# Minibinder design against a TnsA endonuclease N-terminal domain

The target was a bacterial TnsA endonuclease N-terminal domain-containing protein.

Target sequence: MMERLEADPMVRKWMKRHGITIPWIDGQKHQRRYVPDFFVEYVDGRKVMIEVKDPSRLDSNDVLRKRKAAEMWCRQRGIEYMLATM

Starting binder: QSYREAVISMIRDFLNSGGKDSALAKRVFKRFRSKNPGVEKLDDLSEEQAAELLYQFQMALDELD

The two are predicted to dock like this:
């Protein structure tokens, strides 16, 4: 992923250590924190949060809950939440 | 920032967002208050109550999609 972001001329900056932690609750009601893989700002001002996904793996219900919480968090801030393949 | 504070901040953002997200968040919080006497504002939530409320938001938002 980092190589793709470095090669993209439309990416103004990206960071892995973006300082964003998203709270979510798993199916057993455990309190969880999620740190998405990358935060990206494009030259046009668009902001994207990226989670890198292995497309060969089946997602558990908890993974889906986690992603939904991240999508919700991002939407309220004008940030696009995106799944990307390795 | 504590977990409780992070959860309350996220919930507050939904309540203030406007549109369908805000309406849903208000409905869920109203239902929660009816079942938890003594909770009038988000700052009244214990950590356990904040986590339970976030869980209920997560479930309700899945039903919107």
């Amino acid at each position: 992923m980092m190589e793709r972001l470095e090669a993209d001329p439309m990416v103004r900056k990206w960071m892995k250590r973006h300082g964003i932690t998203i709270p979510w609750i798993d199916g057993q009601k455990h309190q969880r924190r999620y740190v998405p893989d990358f935060f990206v700002e494009y030259v046009d001002g668009r902001k994207v949060m990226i989670e890198v996904k292995d497309p060969s793996r089946l997602d558990s219900n908890d993974v889906l809950r986690k992603r939904k919480a991240a999508e919700m968090w991002c939407r309220q801030r004008g940030i696009e939440y995106m799944l990307a393949t390795m | 920032q504590s977990y409780r504070e992070a959860v309350i901040s996220m919930i507050r953002d939904f309540l203030n967002s406007g549109g369908k997200d805000s309406a849903l968040a208000k409905r869920v919080f109203k239902r929660f208050r009816s079942k938890n006497p003594g909770v009038e504002k988000l700052d009244d939530l214990s950590e356990e109550q904040a986590a339970e409320l976030l869980y209920q938001f997560q479930m309700a938002l899945d039903e919107l999609d």

All structures and effects here were computed, with each outcome decided by a prediction rather than an assay.

## Round 1: A51R

A51R, in binder helix 3, was predicted to diminish binding and was dropped. Alanine had packed on target Q31, and arginine reached I25 as well. Elsewhere, binder D62 gained a salt bridge to target R65, while binder F14 and D21 lost contacts with Q76. Arginine may be a poor match for a surface already rich in positive charge.

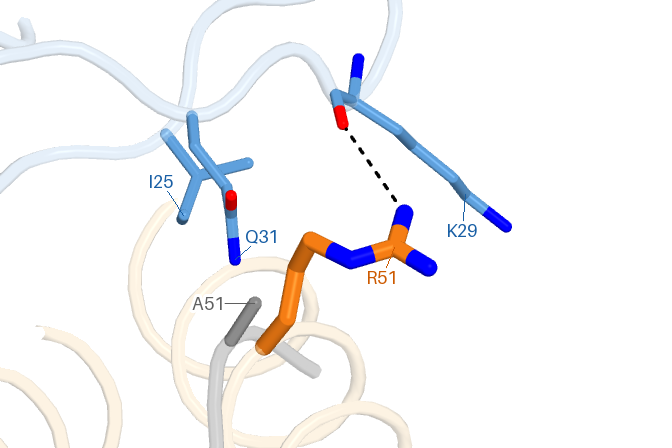
A51R near target I25, K29 and Q31, with the old side chain gray, the new one orange and target residues blue. Each close-up shows one of several predicted models, with close polar atoms joined by dashes; some don't hold up in repeat predictions, and the text doesn't count them.

## Round 2: A6F

A6F, in helix 1, was predicted to destabilize the complex severely. Alanine had sat against target P23, and the variant could not be placed reliably. A phenyl ring probably needs more room than this spot offers.

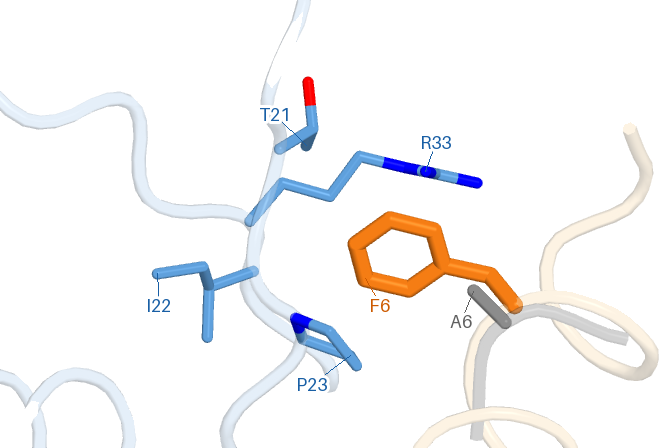
A6F overlaid on the template's pose, with target T21, I22, P23 and R33.

## Round 3: Y3T/D21L/E47D

Together, Y3T/D21L/E47D were computed to be unfavorable. In helix 1, Y3 had packed on target P23, I25, Q31 and R33 and hydrogen-bonded to the backbone of W24 and R32; threonine kept only Q31. In helix 2, D21L gave up a salt bridge to target R75 and a hydrogen bond to Q76. Binder D47 added a backbone hydrogen bond to Q31. The losses plausibly outweighed this gain, though no substitution could be singled out.

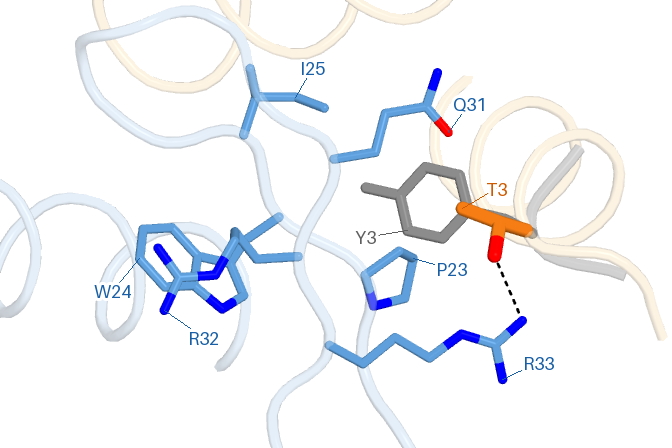
Y3T beside target P23, W24, I25 and Q31 to R33.

## Round 4: L54Q

A large drop in binding was predicted for L54Q, in helix 3. Leucine had covered target P23, W24 and I25, and with glutamine the pose became uncertain. A polar amide likely suits this hydrophobic strand poorly.

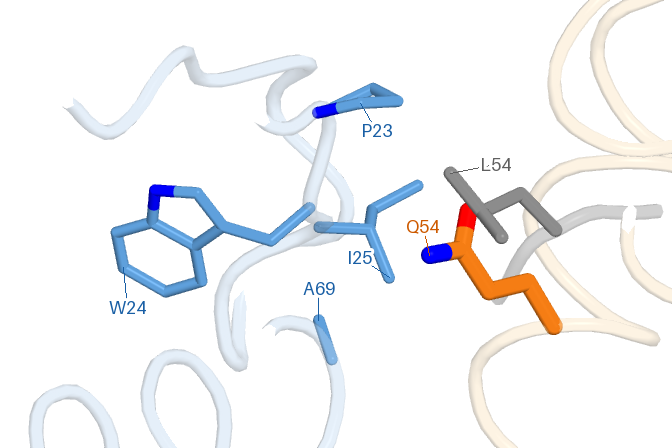
L54Q with target P23, W24, I25 and A69.

## Round 5: D13Q

D13Q, in helix 1, was computed to be strongly unfavorable. Aspartate had formed a salt bridge with target R77, which neutral glutamine cannot make. No dependable pose emerged, suggesting that the charge pair helped position the binder.

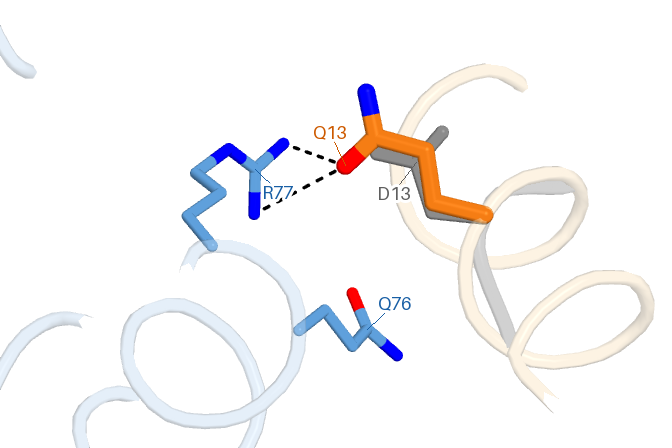
D13Q next to target Q76 and R77.

## Round 6: Y3K

Y3K was predicted to diminish binding sharply, and the model could not settle on a pose. Lysine lacks the ring and hydroxyl with which tyrosine had engaged the target strands, and its charge may be repelled by target R32 and R33.

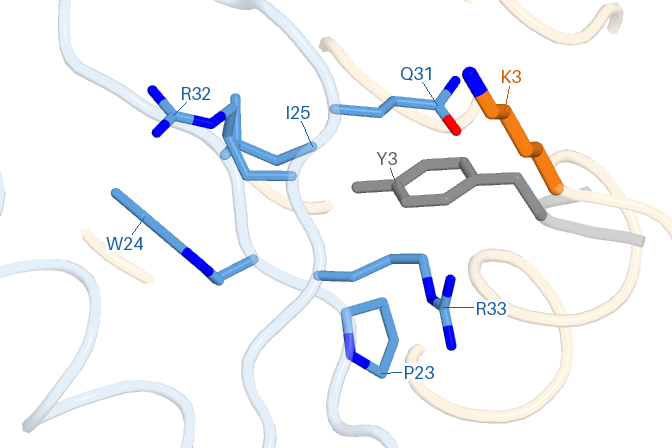
Y3K facing target P23, W24, I25 and Q31 to R33.

## Round 7: F14Y/Y55F/M59D

F14Y/Y55F/M59D was predicted to stabilize the complex and became the template. In helix 1, Y14 kept phenylalanine's packing on target M72 and Q76 and added a hydrogen bond to the M72 backbone. In helix 3, F55 retained target I25 and K29 and also met R65. M59 had made no consistent contact, whereas D59 formed a salt bridge with R65.

Elsewhere, binder D62 paired with target K68, while Y3 lost I25, R33 and its bond to R32. Better charge matching may have helped, but the individual effects were not separated.

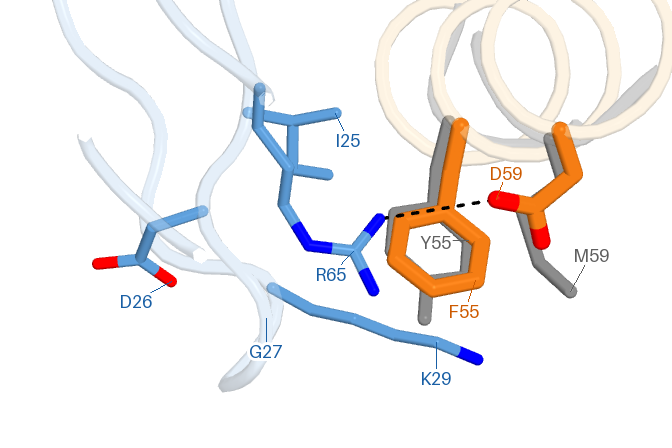
Y55F and M59D with target I25, G27, K29 and R65.

## Round 8: E63L

E63L, in the binder's C-terminal loop, was predicted to boost binding greatly, and this variant took over as the template. Neither side chain touched the target consistently, so direct contacts did not explain the gain. Binder Y3 recovered its backbone hydrogen bond to target R32 and packed on R32 and R33. Meanwhile, Y14 lost its bond to M72, and both Y14 and D21 lost contact with Q76.

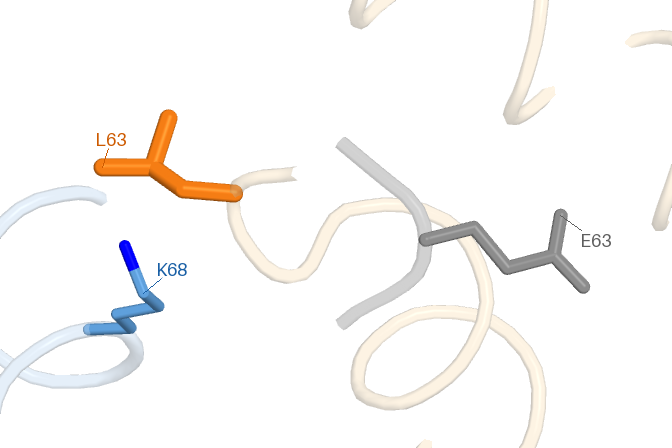
E63L near target K68, with the old binder overlaid on the new pose.

## Round 9: Y3D/A51Y/Q58Y

Y3D/A51Y/Q58Y was computed to be highly unfavorable. D3 traded tyrosine's packing and backbone hydrogen bonds for a salt bridge to target R33. Y51 still packed on Q31, and Y58, in helix 3, kept packing on target I25 but lost glutamine's hydrogen bond to its backbone. Salt bridges from binder D21 to R75 and binder E52 to K29 also disappeared. The new charge pair apparently could not offset the combined losses.

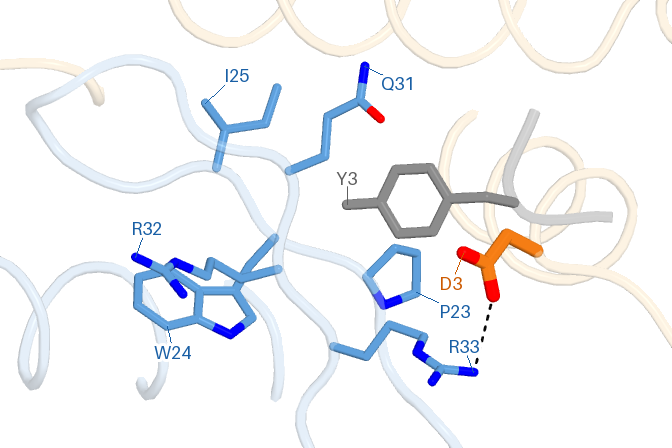
Y3D against target P23, W24, I25 and Q31 to R33.

## Round 10: A51E

The complex was predicted to be greatly destabilized by A51E. Glutamate kept alanine's packing on target Q31, hydrogen-bonded to it and reached I25, so the contacts offered no clear cause. Since arginine had also fared poorly, long charged side chains of either sign may be costly beside I25.

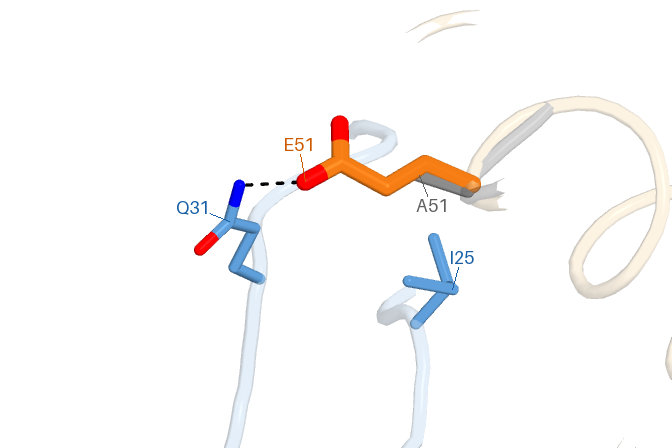
A51E with target I25 and Q31.

## Round 11: F55L

F55L was predicted to diminish binding. Leucine held on to target I25 and K29 but lost phenylalanine's contact with G27, while binder E47 picked up Q31. A broad ring probably covers this turn better.

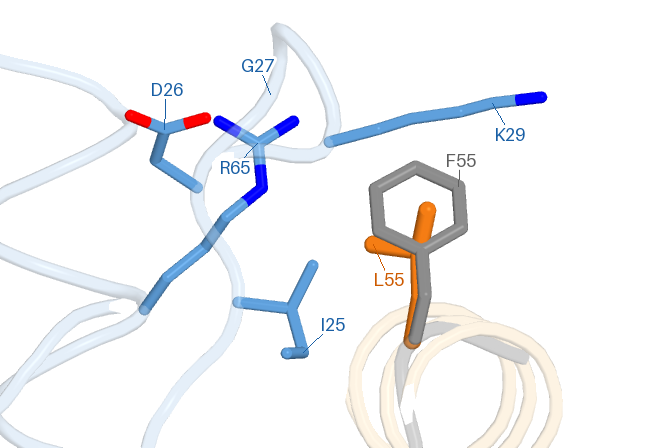
F55L beside target I25, D26, G27, K29 and R65.

## Round 12: N16D

For N16D, in helix 1, the computed effect was strongly unfavorable. Asparagine had only grazed target Q76, and aspartate made no lasting contact. So small a change at the interface left the outcome unexplained.

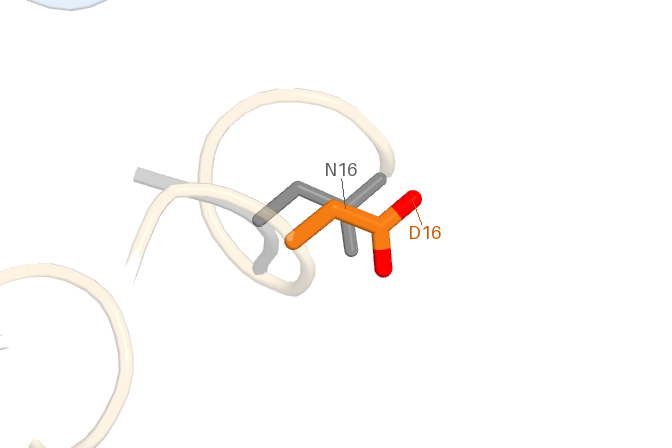
N16D with the old binder overlaid on the new pose and no target residue near enough to draw.

## Round 13: Y3S/D13W/L63W

Y3S/D13W/L63W was predicted to destabilize the complex drastically, and no reliable pose remained. The set removed the Y3 ring from the target strands, replaced D13, which had packed on target Q76 and paired with R77, and enlarged the loop residue L63. Given rounds 5 and 6, losing either Y3 or D13 might have sufficed.

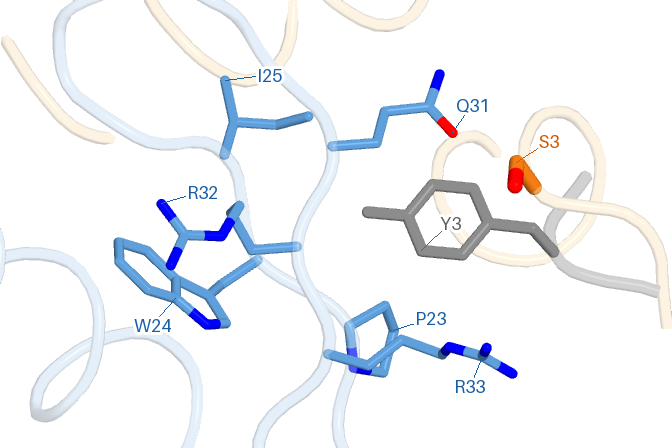
Y3S near target P23, W24, I25 and Q31 to R33.

## Round 14: F55W

F55W was computed to be roughly neutral, so the template kept phenylalanine. Tryptophan preserved packing on target I25 and K29, exchanged G27 for R65 and hydrogen-bonded to the D26 backbone. The site appeared to accept a larger ring without rewarding it.

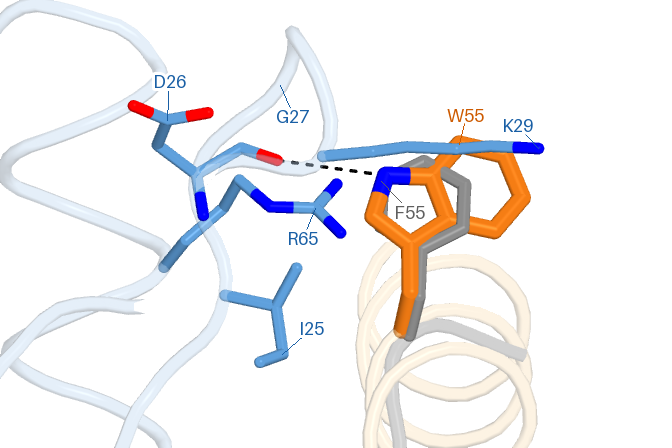
F55W with target I25, D26, G27, K29 and R65.

## Round 15: M10I/E47D/A51D

A steep loss of binding was predicted for M10I/E47D/A51D. In helix 1, M10 had spanned target P23 and the helical residues A69, M72 and W73; isoleucine instead met W24 and I25 in a shifted pose. Binder D47 and D51 lost touch with target Q31, and Y3 moved off P23, W24 and Q31 while gaining I25. Branched isoleucine may lack methionine's reach, although the aspartates could also have driven the shift.

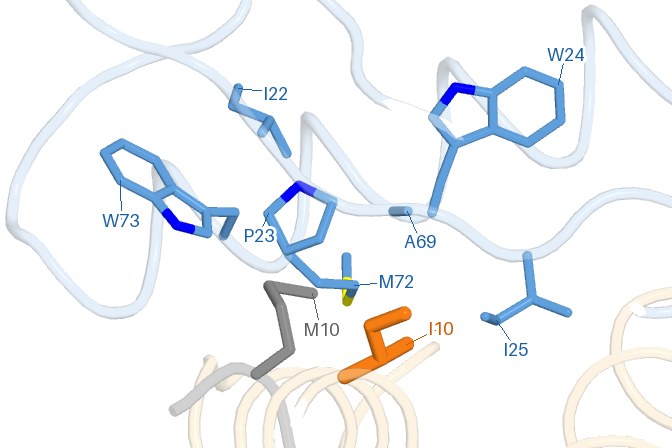
M10I among target P23, W24, I25, A69, M72 and W73.

## Round 16: D13M/E52T/D62G

D13M/E52T/D62G was computed to be very unfavorable, and its placement was uncertain. Binder D13 had paired with target R77 and E52 with K29, while D62 had lain at the fringe of R65 and K68. Removing these acids together probably weakened attraction to the basic surface.

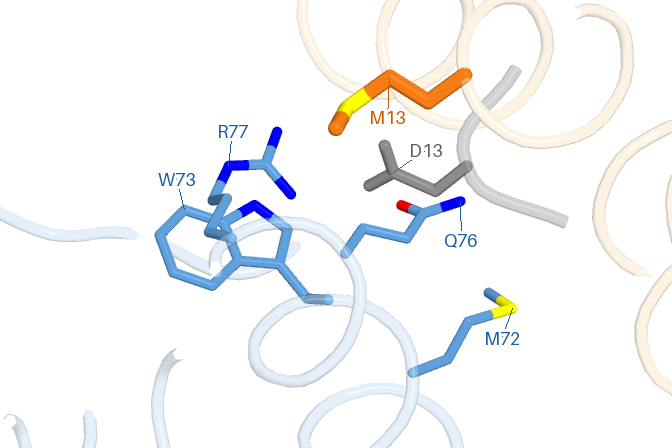
D13M alongside target M72, W73, Q76 and R77.

## Round 17: M10F

M10F was predicted to destabilize the complex. Phenylalanine packed on the same target residues as methionine: P23, A69, M72 and W73. Binder Y3 gained target I25, and S17 lost M72. These changes explained little, but flexible methionine may fit the pocket better than a rigid ring.

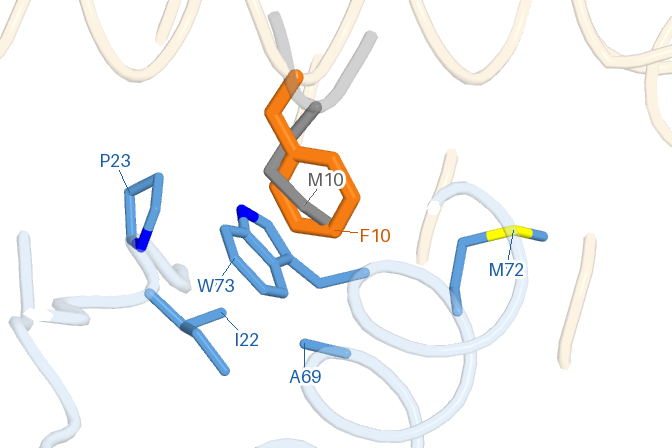
M10F with target P23, A69, M72 and W73.

## Final design

The best design was the round 8 template, carrying F14Y/Y55F/M59D/E63L. It was predicted to bind far better than the starting binder, with a confidently modelled interface.

Final binder: QSYREAVISMIRDYLNSGGKDSALAKRVFKRFRSKNPGVEKLDDLSEEQAAELLFQFQDALDLLD

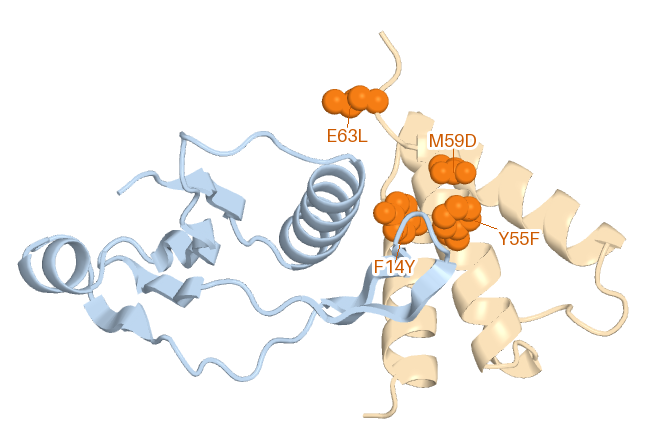
The final complex, with the target pale blue, the binder pale orange and the substituted side chains as orange spheres.

## What the target wants

The predictions favored a hydrophobic center over target P23 to I25 and the neighboring helix: small A6 beside V7, flexible M10, nonpolar L54, Y14 on M72, and an aromatic at binder position 55. Y3 and Q58 added hydrogen bonds to the target backbone, and every variant lacking Y3 fared worse.

Around this center, the favored design paired binder acids with target bases: D13 with R77, D21 with R75, E52 with K29 and D59 with R65. Only D13 was tested by removing its charge alone. Leucine was strongly preferred to glutamate at binder position 63, for unclear reasons.

The predictions argued against a bulky ring at binder position 6, a polar residue at 54, long charged residues at 51 and aspartate at 16. Neither extra acid nor extra contacts guaranteed better predicted binding.